# Designing a minibinder against 3-ketoacyl-ACP reductase

Target, a 3-ketoacyl-ACP reductase sequence from Alphaproteobacteria, possibly one domain of the enzyme: MDLQLTGKKALVTGSTRGIGLAIAERLALEGADVAICARSGDAVEDAVKALESKGGKAWGRSVDVKDPAALRSWVESAAAALGGVDILVANASALSFGLSIEAFQSAFDVDLIHTVTAVEAVIPHL

Starting minibinder, 89 residues: MIVLLKRKKENSKIDKKETIKLLIKNAKKLKKSKNPVKPQKDSKDSKNKSGVVFFVMDPEKLIKEKGYSEEEVVEEFFKNLKKAKKLIQ

The site is largely hydrophobic. It centers on a target strand, Ile87 to Asn91, which pairs with the binder's first strand. On one side, target Ile19, Ile23, Arg26, Leu27 and nearby Leu3 meet the binder's third helix. On the other, the target helix bearing Val116, Val119 and Ile123 meets the binder's first helix.

All structures and effects on binding here come from computation, and none is measured. Each mutant is built on, and compared with, the reference: the best design so far, initially the starting sequence.

## 1. V3G, I14F, I20K

This triple mutant is computed to be unfavorable, and the reference stands. The binder adopts a different pose. Gly3, lacking a side chain, loses the packing of Val3 on target Val89. Binder residue 14 moves from target Ile123 and Leu126 to Val116, and residue 20 from target Val116 and Glu120 to Phe108. Disrupted hydrophobic packing is a plausible cause, though no single mutation can be blamed.

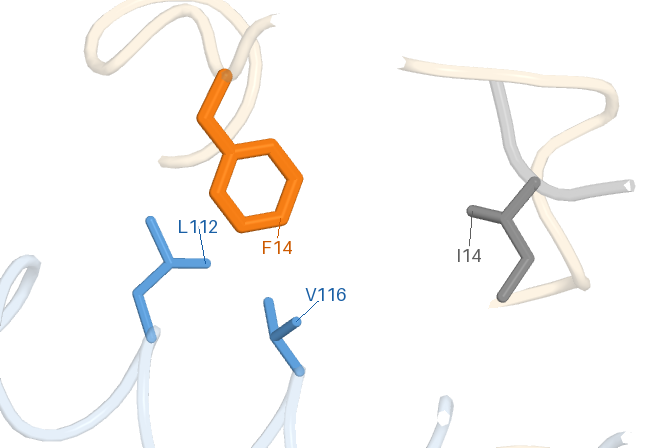
I14F near target Leu112 and Val116, with the old binder laid onto the new pose, the old side chain gray, the new one orange and target residues blue. Each close-up shows one of several predicted models, with close polar atoms joined by dashes; the text follows the consensus of the predictions, so the two can differ.

## 2. E75D

The computed effect is neutral, so the mutation is not kept. In the binder's third helix, aspartate is one carbon shorter than glutamate but still forms the salt bridge with target Arg26.

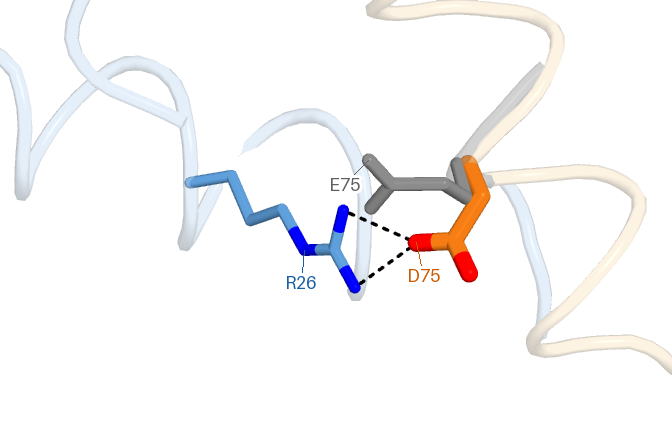
E75D beside target Arg26.

## 3. E60A, F77L

Together these leave predicted binding about the same, and neither is adopted. Binder position 60, in the second helix, has no lasting target contact in either form. Leu77 keeps the packing of Phe77 on target Ile23 but no longer reaches Val89, and binder Ile24 leaves target Val116. A smaller hydrophobic residue appears tolerable at 77.

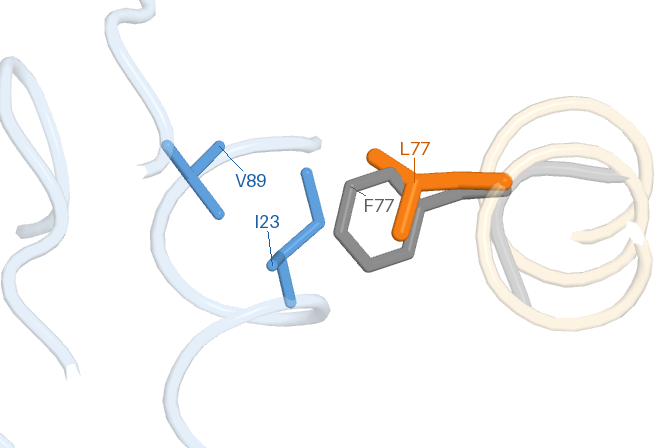
F77L with target Ile23 and Val89.

## 4. L4E, T19N, I24Y

The combination is computed to be strongly unfavorable and is discarded. Binder Leu4 makes a backbone hydrogen bond with target Leu88 and packs on Val119; Glu4 does neither. In the binder's first helix, Asn19 only grazes target Ile123, where Thr19 packs, while Tyr24 retains contact with target Val116.

The pose shifts: binder Met1 loses its packing, and binder Val52 and Phe54, in the second strand, now pair with target Asp86 and Leu88. Burying a carboxylate among hydrophobic residues is costly, so Glu4 may displace the first strand, although its effect is not isolated.

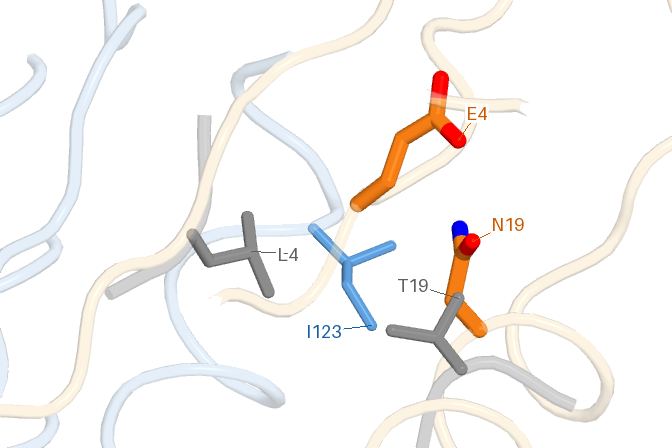
L4E and T19N with target Ile123, the old binder laid onto the new pose.

## 5. V52I, F78M

This pair is computed to be neutral, leaving the reference in place. Binder residue 52 just brushes target Leu126 either way. Phe78, in the binder's third helix, covers target Leu3, Ile23, Arg26 and Leu27; the flexible Met78 keeps Leu3 and Arg26 and trades the others for Glu30. Binder Phe77 picks up target Leu27 and binder Pro59 meets target Ile19, which may compensate.

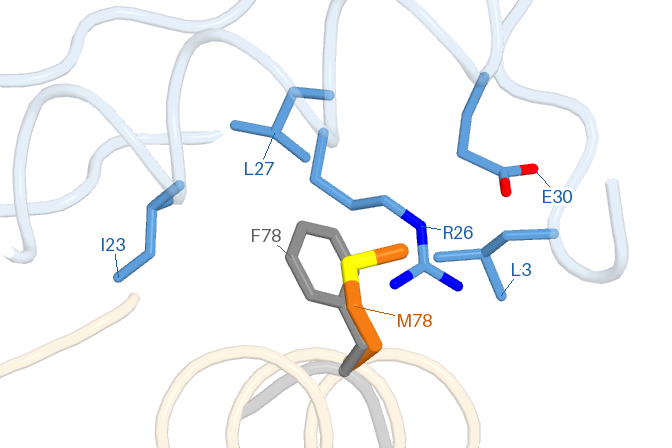
F78M among target Leu3, Ile23, Arg26, Leu27 and Glu30.

## 6. I63M, K82E, K85L

These three are computed to be favorable, and the mutant becomes the reference. Binder residue 63 stays at the fringe of target Ile19, and Glu82 packs on target Leu3 as Lys82 did. Leu85 gives up the lysine's hydrogen bond to the backbone of target Leu3 but still packs on target Leu3 and Leu5.

Elsewhere, binder Leu5 gains target Ile87 and binder Ile24 gains target Leu112. Binder Lys6 stops packing on target Asp86 and hydrogen bonds to the backbone of target Leu126. A leucine may suit two target leucines better than a charged residue does, but the credit belongs to the set.

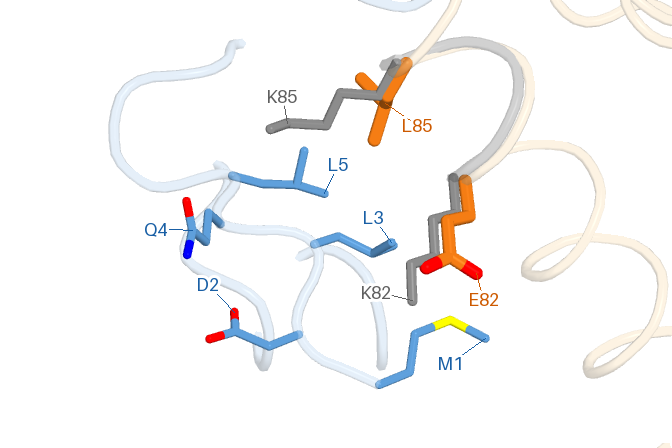
K85L and K82E beside target residues Met1 to Leu5.

## 7. E60V

Predicted binding hardly moves, and Glu60 stays. The binder's glutamate skims target Ser93 and Ala94, and valine skims only Ser93. Binder Val74 gains packing on target Ile19. Position 60 seems too peripheral for its charge to matter much.

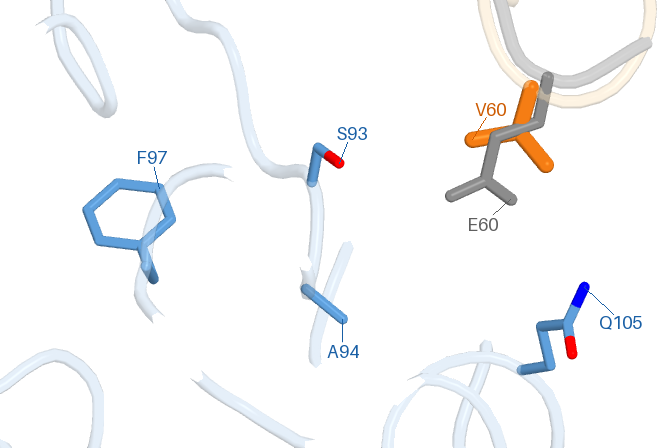
E60V near target Ser93, Ala94, Phe97 and Gln105.

## 8. F54M

On its own, this mutation is computed to be favorable, and it is carried forward. Neither side chain, on the binder's second strand, holds a contact with the target. The changes occur elsewhere: binder Leu4 gains target Leu126, and binder Leu23 moves from target Val119 to Thr115 and Val116. Binder Ile20 and Ile24 lose target Val116 and Leu112, respectively. Methionine may let the binder's first helix settle differently, but the contacts do not establish why this helps.

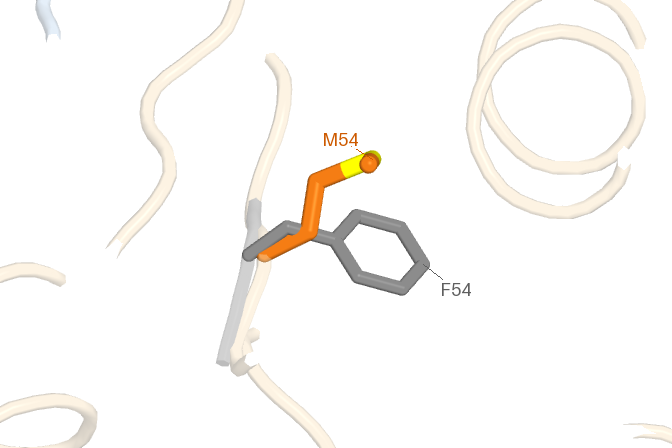
F54M, with no target residue close enough to draw.

## 9. R7K

The exchange is computed to be neutral and is set aside. It conserves a positive charge on the binder's first strand, where neither residue engages the target consistently.

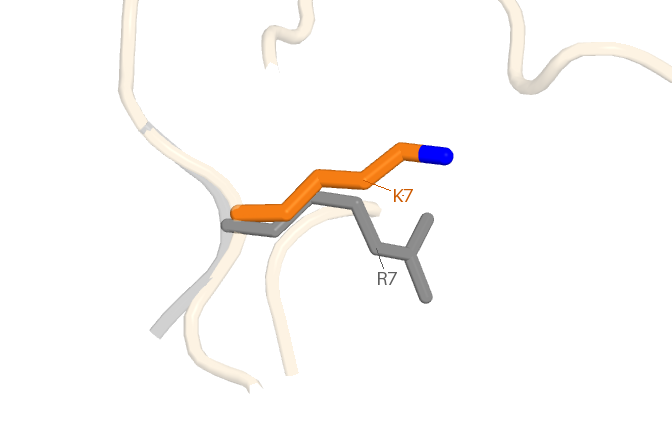
R7K, with no target residue within drawing range.

## 10. E75Q

No appreciable change is computed, so the reference keeps Glu75. Uncharged glutamine loses the salt bridge to target Arg26 and finds no replacement. The ion pair apparently contributes little, as is common when water competes for both charges.

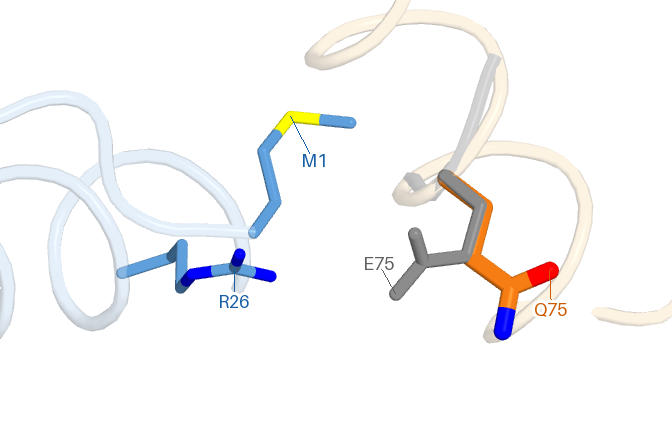
E75Q near target Met1 and Arg26.

## 11. M63Y

Tyrosine here is computed to be neutral and is not retained. Met63, in the binder's second helix, has no stable target contact, and the larger ring only just reaches target Ile19. Binder Met1 gains packing on that isoleucine while binder Glu70 loses it, suggesting an even trade.

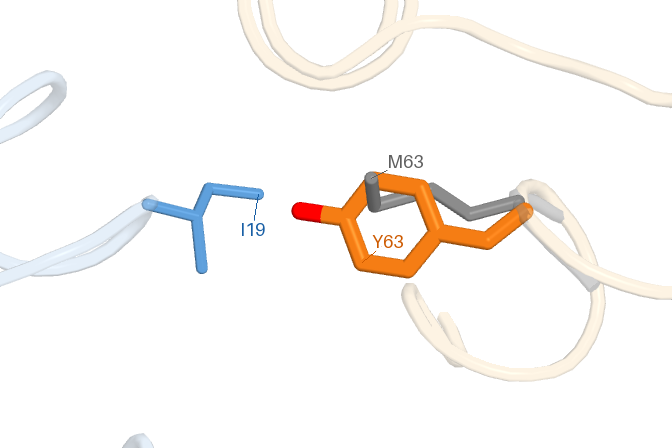
M63Y beside target Ile19.

## 12. E70D, F78M

This mutant is predicted to bind about as well as the reference, which remains. Binder Asp70 packs on target Ile19 as Glu70 does. Met78 again gives up target Ile23 and Leu27, contacting target Met1, Leu3, Arg26 and Glu30. Binder Phe77 once more takes up target Leu27, and binder Val74 adds target Ala22. Hydrophobic neighbors seem able to share the work of covering this patch.

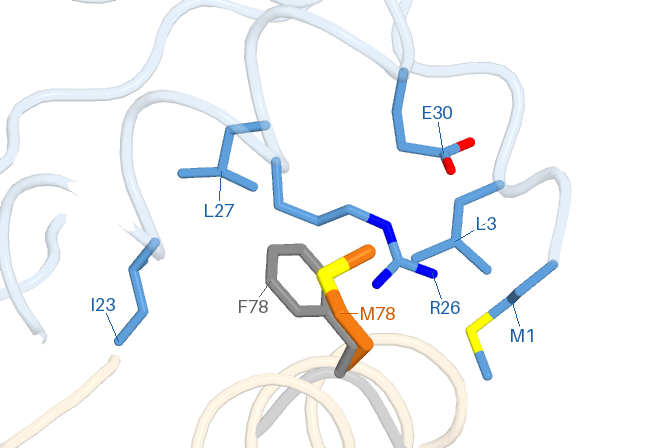
F78M with target Met1, Leu3, Ile23, Arg26, Leu27 and Glu30.

## 13. L4F, K6I

The double mutation is computed to be favorable and gives a new reference. Binder Leu4 pairs with target Leu88 and packs on Val119 and Leu126, whereas Phe4 only brushes target Leu88 and Val89. Ile6 exchanges the lysine's contacts with target Leu126 for packing on target Ile87.

The pose shifts, and the binder's first strand slides by one residue: Val3 now pairs with target Ala90, and Leu5 with target Leu88. Binder Met1 leaves target Ile23, Val89 and Asn91, forming backbone hydrogen bonds to target Ala92 and Asp111. The gain probably reflects this new register more than any contact of the phenylalanine, and the two mutations cannot be separated.

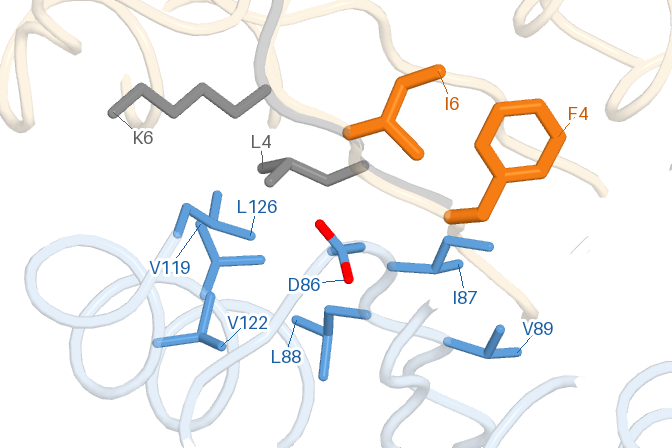
L4F and K6I with target Asp86 to Val89, Val119, Val122 and Leu126.

## 14. P36A, V52H

These mutations are computed to be unfavorable and are dropped. Neither binder position, 36 in a loop or 52 in the second strand, contacts the target steadily before or after. Binder Leu5 loses target Val119, while binder Arg7, Lys16 and Ile20 gain packing on target Leu126, Glu120 and Val116, respectively. Added contacts evidently need not improve a design.

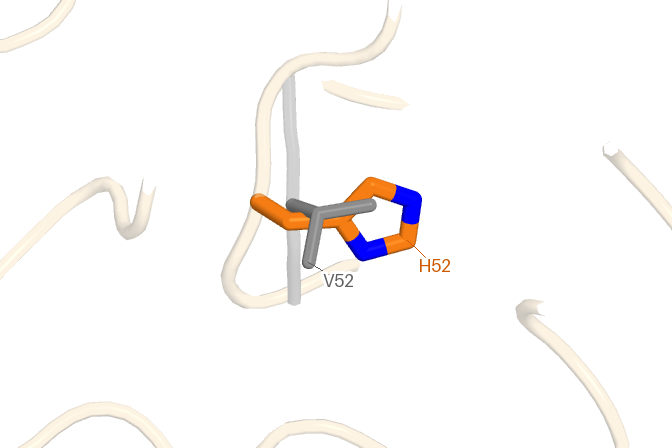
V52H, with no target residue near enough to show.

## 15. R7K

In this reference too, the computed effect is neutral, and arginine stays. Binder Arg7 now hydrogen bonds to the backbone of target Leu126. Lysine preserves that bond and also packs on Leu126, while binder Leu5 loses its contact there. Either long, basic side chain appears to serve.

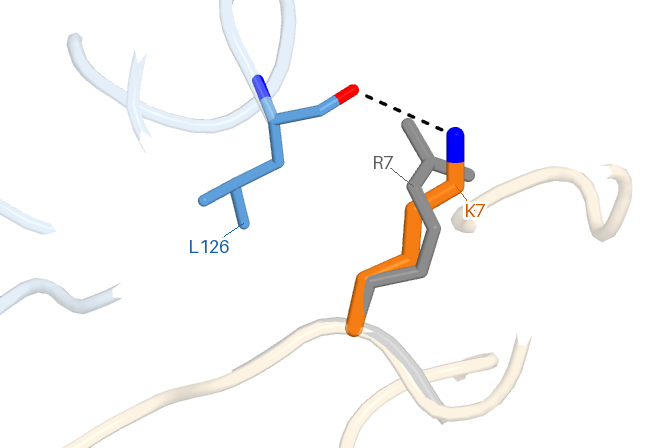
R7K beside target Leu126.

## 16. V3T, V52H, E75D

The set is computed to be unfavorable, so the reference is unchanged. Binder Thr3, shaped much like valine, keeps the backbone bond to target Ala90 and the packing on target Thr115. His52 remains away from the target. Asp75 makes a salt bridge to target Arg26, which Glu75 lacks in this pose. Among other adjustments, binder Met1 loses its hydrogen bond and packing with target Asp111. V52H, shared with mutant 14, is a candidate cause.

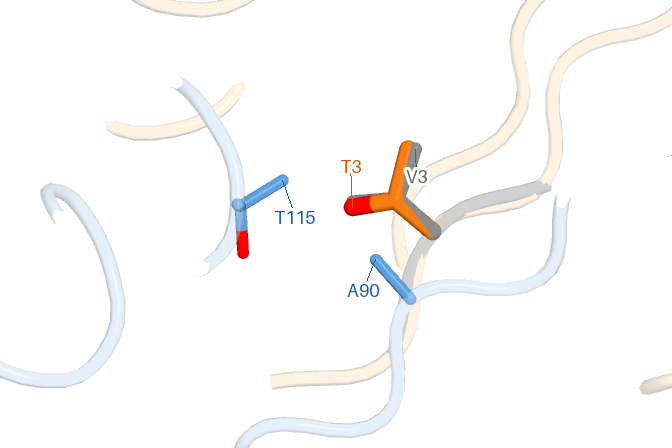
V3T with target Ala90 and Thr115.

## 17. V52H

Alone, the histidine is also computed to be unfavorable, and Val52 is retained. The contact changes repeat those of mutant 14, including the loss of binder Leu5 from target Val119, so V52H could account for that result by itself. With no direct target contact, the effect is presumably indirect. Valine and the isoleucine tolerated in mutant 5 are both hydrophobic and β-branched, and they may support the binder's own strands better than polar histidine.

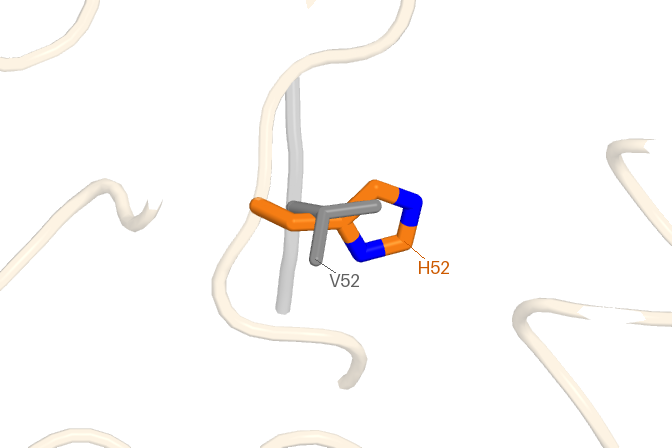
V52H, with no target residue close enough to appear.

## 18. F4Y, F78K

A strongly unfavorable effect is computed for this pair, and both are rejected. Binder Tyr4 packs on target Val89, which Phe4 only brushes. Lys78 hydrogen bonds to the backbone of target Met1 and still packs on target Met1, Leu3 and Arg26, but it abandons Ile23 and Leu27 and brings a positive charge close to Arg26. Binder Met1 also loses its bond to target Asp111, and other contacts along the target's Ile19 to Arg26 helix rearrange.

Since uncharged Met78 loses the same two contacts in neutral mutants, repulsion is a reasonable explanation. A contribution from Tyr4 cannot be excluded.

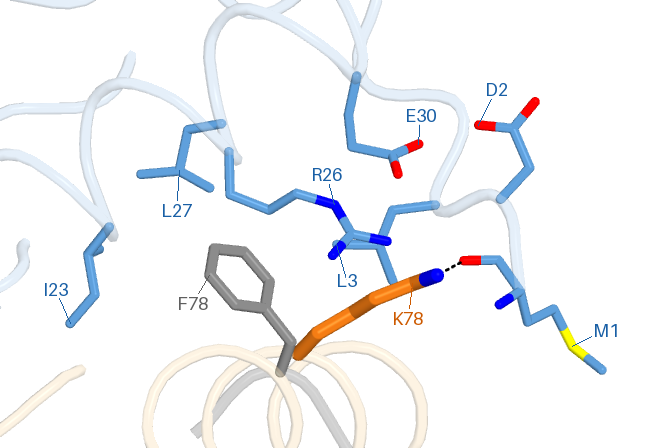
F78K with target Met1, Leu3, Ile23, Arg26, Leu27 and Glu30.

## 19. E75D

Aspartate is again computed to be neutral and is not adopted. Binder Asp75 forms the salt bridge to target Arg26 that the reference lacks. Thus neither making this bridge nor breaking it, as in mutant 10, appreciably changes predicted binding.

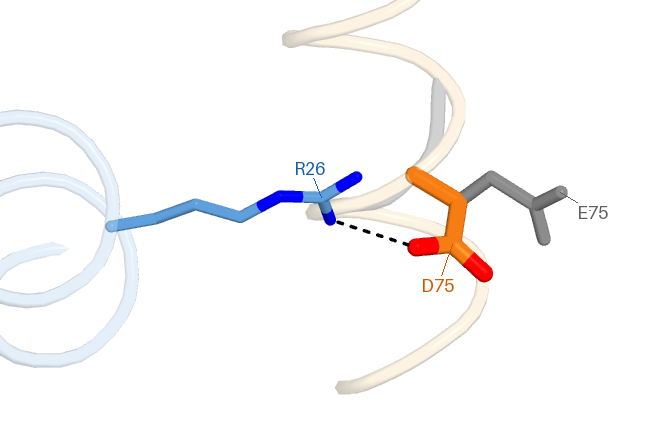
E75D facing target Arg26.

## What the target asks of a binder

The best design is mutant 13, which carries L4F, K6I, F54M, I63M, K82E and K85L. It is computed to be far more favorable than the start, with a confidently predicted interface.

Final sequence: MIVFLIRKKENSKIDKKETIKLLIKNAKKLKKSKNPVKPQKDSKDSKNKSGVVMFVMDPEKLMKEKGYSEEEVVEEFFKNLEKALKLIQ

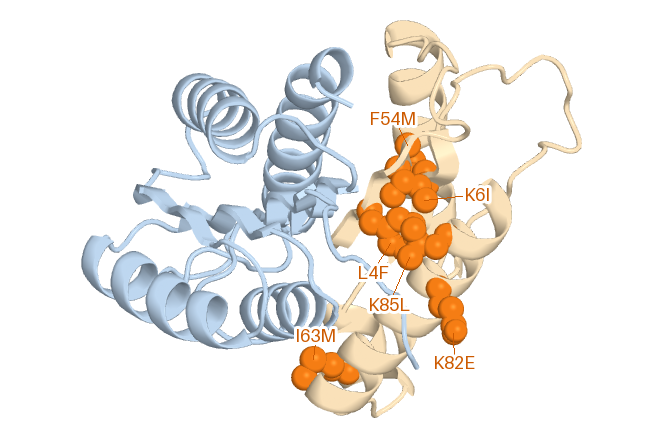
The final complex, with the target pale blue, the binder pale orange and side chains that differ from the start as orange spheres.

The predictions favor a hydrophobic first strand paired with the target's strand. Binder Met1 bonds through its backbone to target Ala92, Ser93 and Asp111, Val3 and Leu5 pair with target Ala90 and Leu88, and Ile6 covers target Ile87. At the strand's end, binder arginine or lysine at 7 reaches the backbone of target Leu126.

On both flanks they favor nonpolar packing. Binder Ile14, Ile20 and Leu23 cover the target surface from Thr115 to Leu126. Binder Val73, Val74, Phe77 and Phe78 cover target Ile19, Ile23 and Leu27, while binder Leu81 and Leu85 meet target Leu3. Leucine at 77 and methionine at 78 appear tolerable. Away from the target, the binder does better with methionine than phenylalanine at 54, and with valine than histidine at 52.

Besides His52, the choices to avoid are those that trade hydrophobic packing for charge or remove a side chain: binder Glu4, Lys20, Gly3 and, beside target Arg26, Lys78. These four occur only in combinations, so their individual costs are uncertain. Adjusting binder positions 60 and 75, including the salt bridge to target Arg26, brings little predicted return.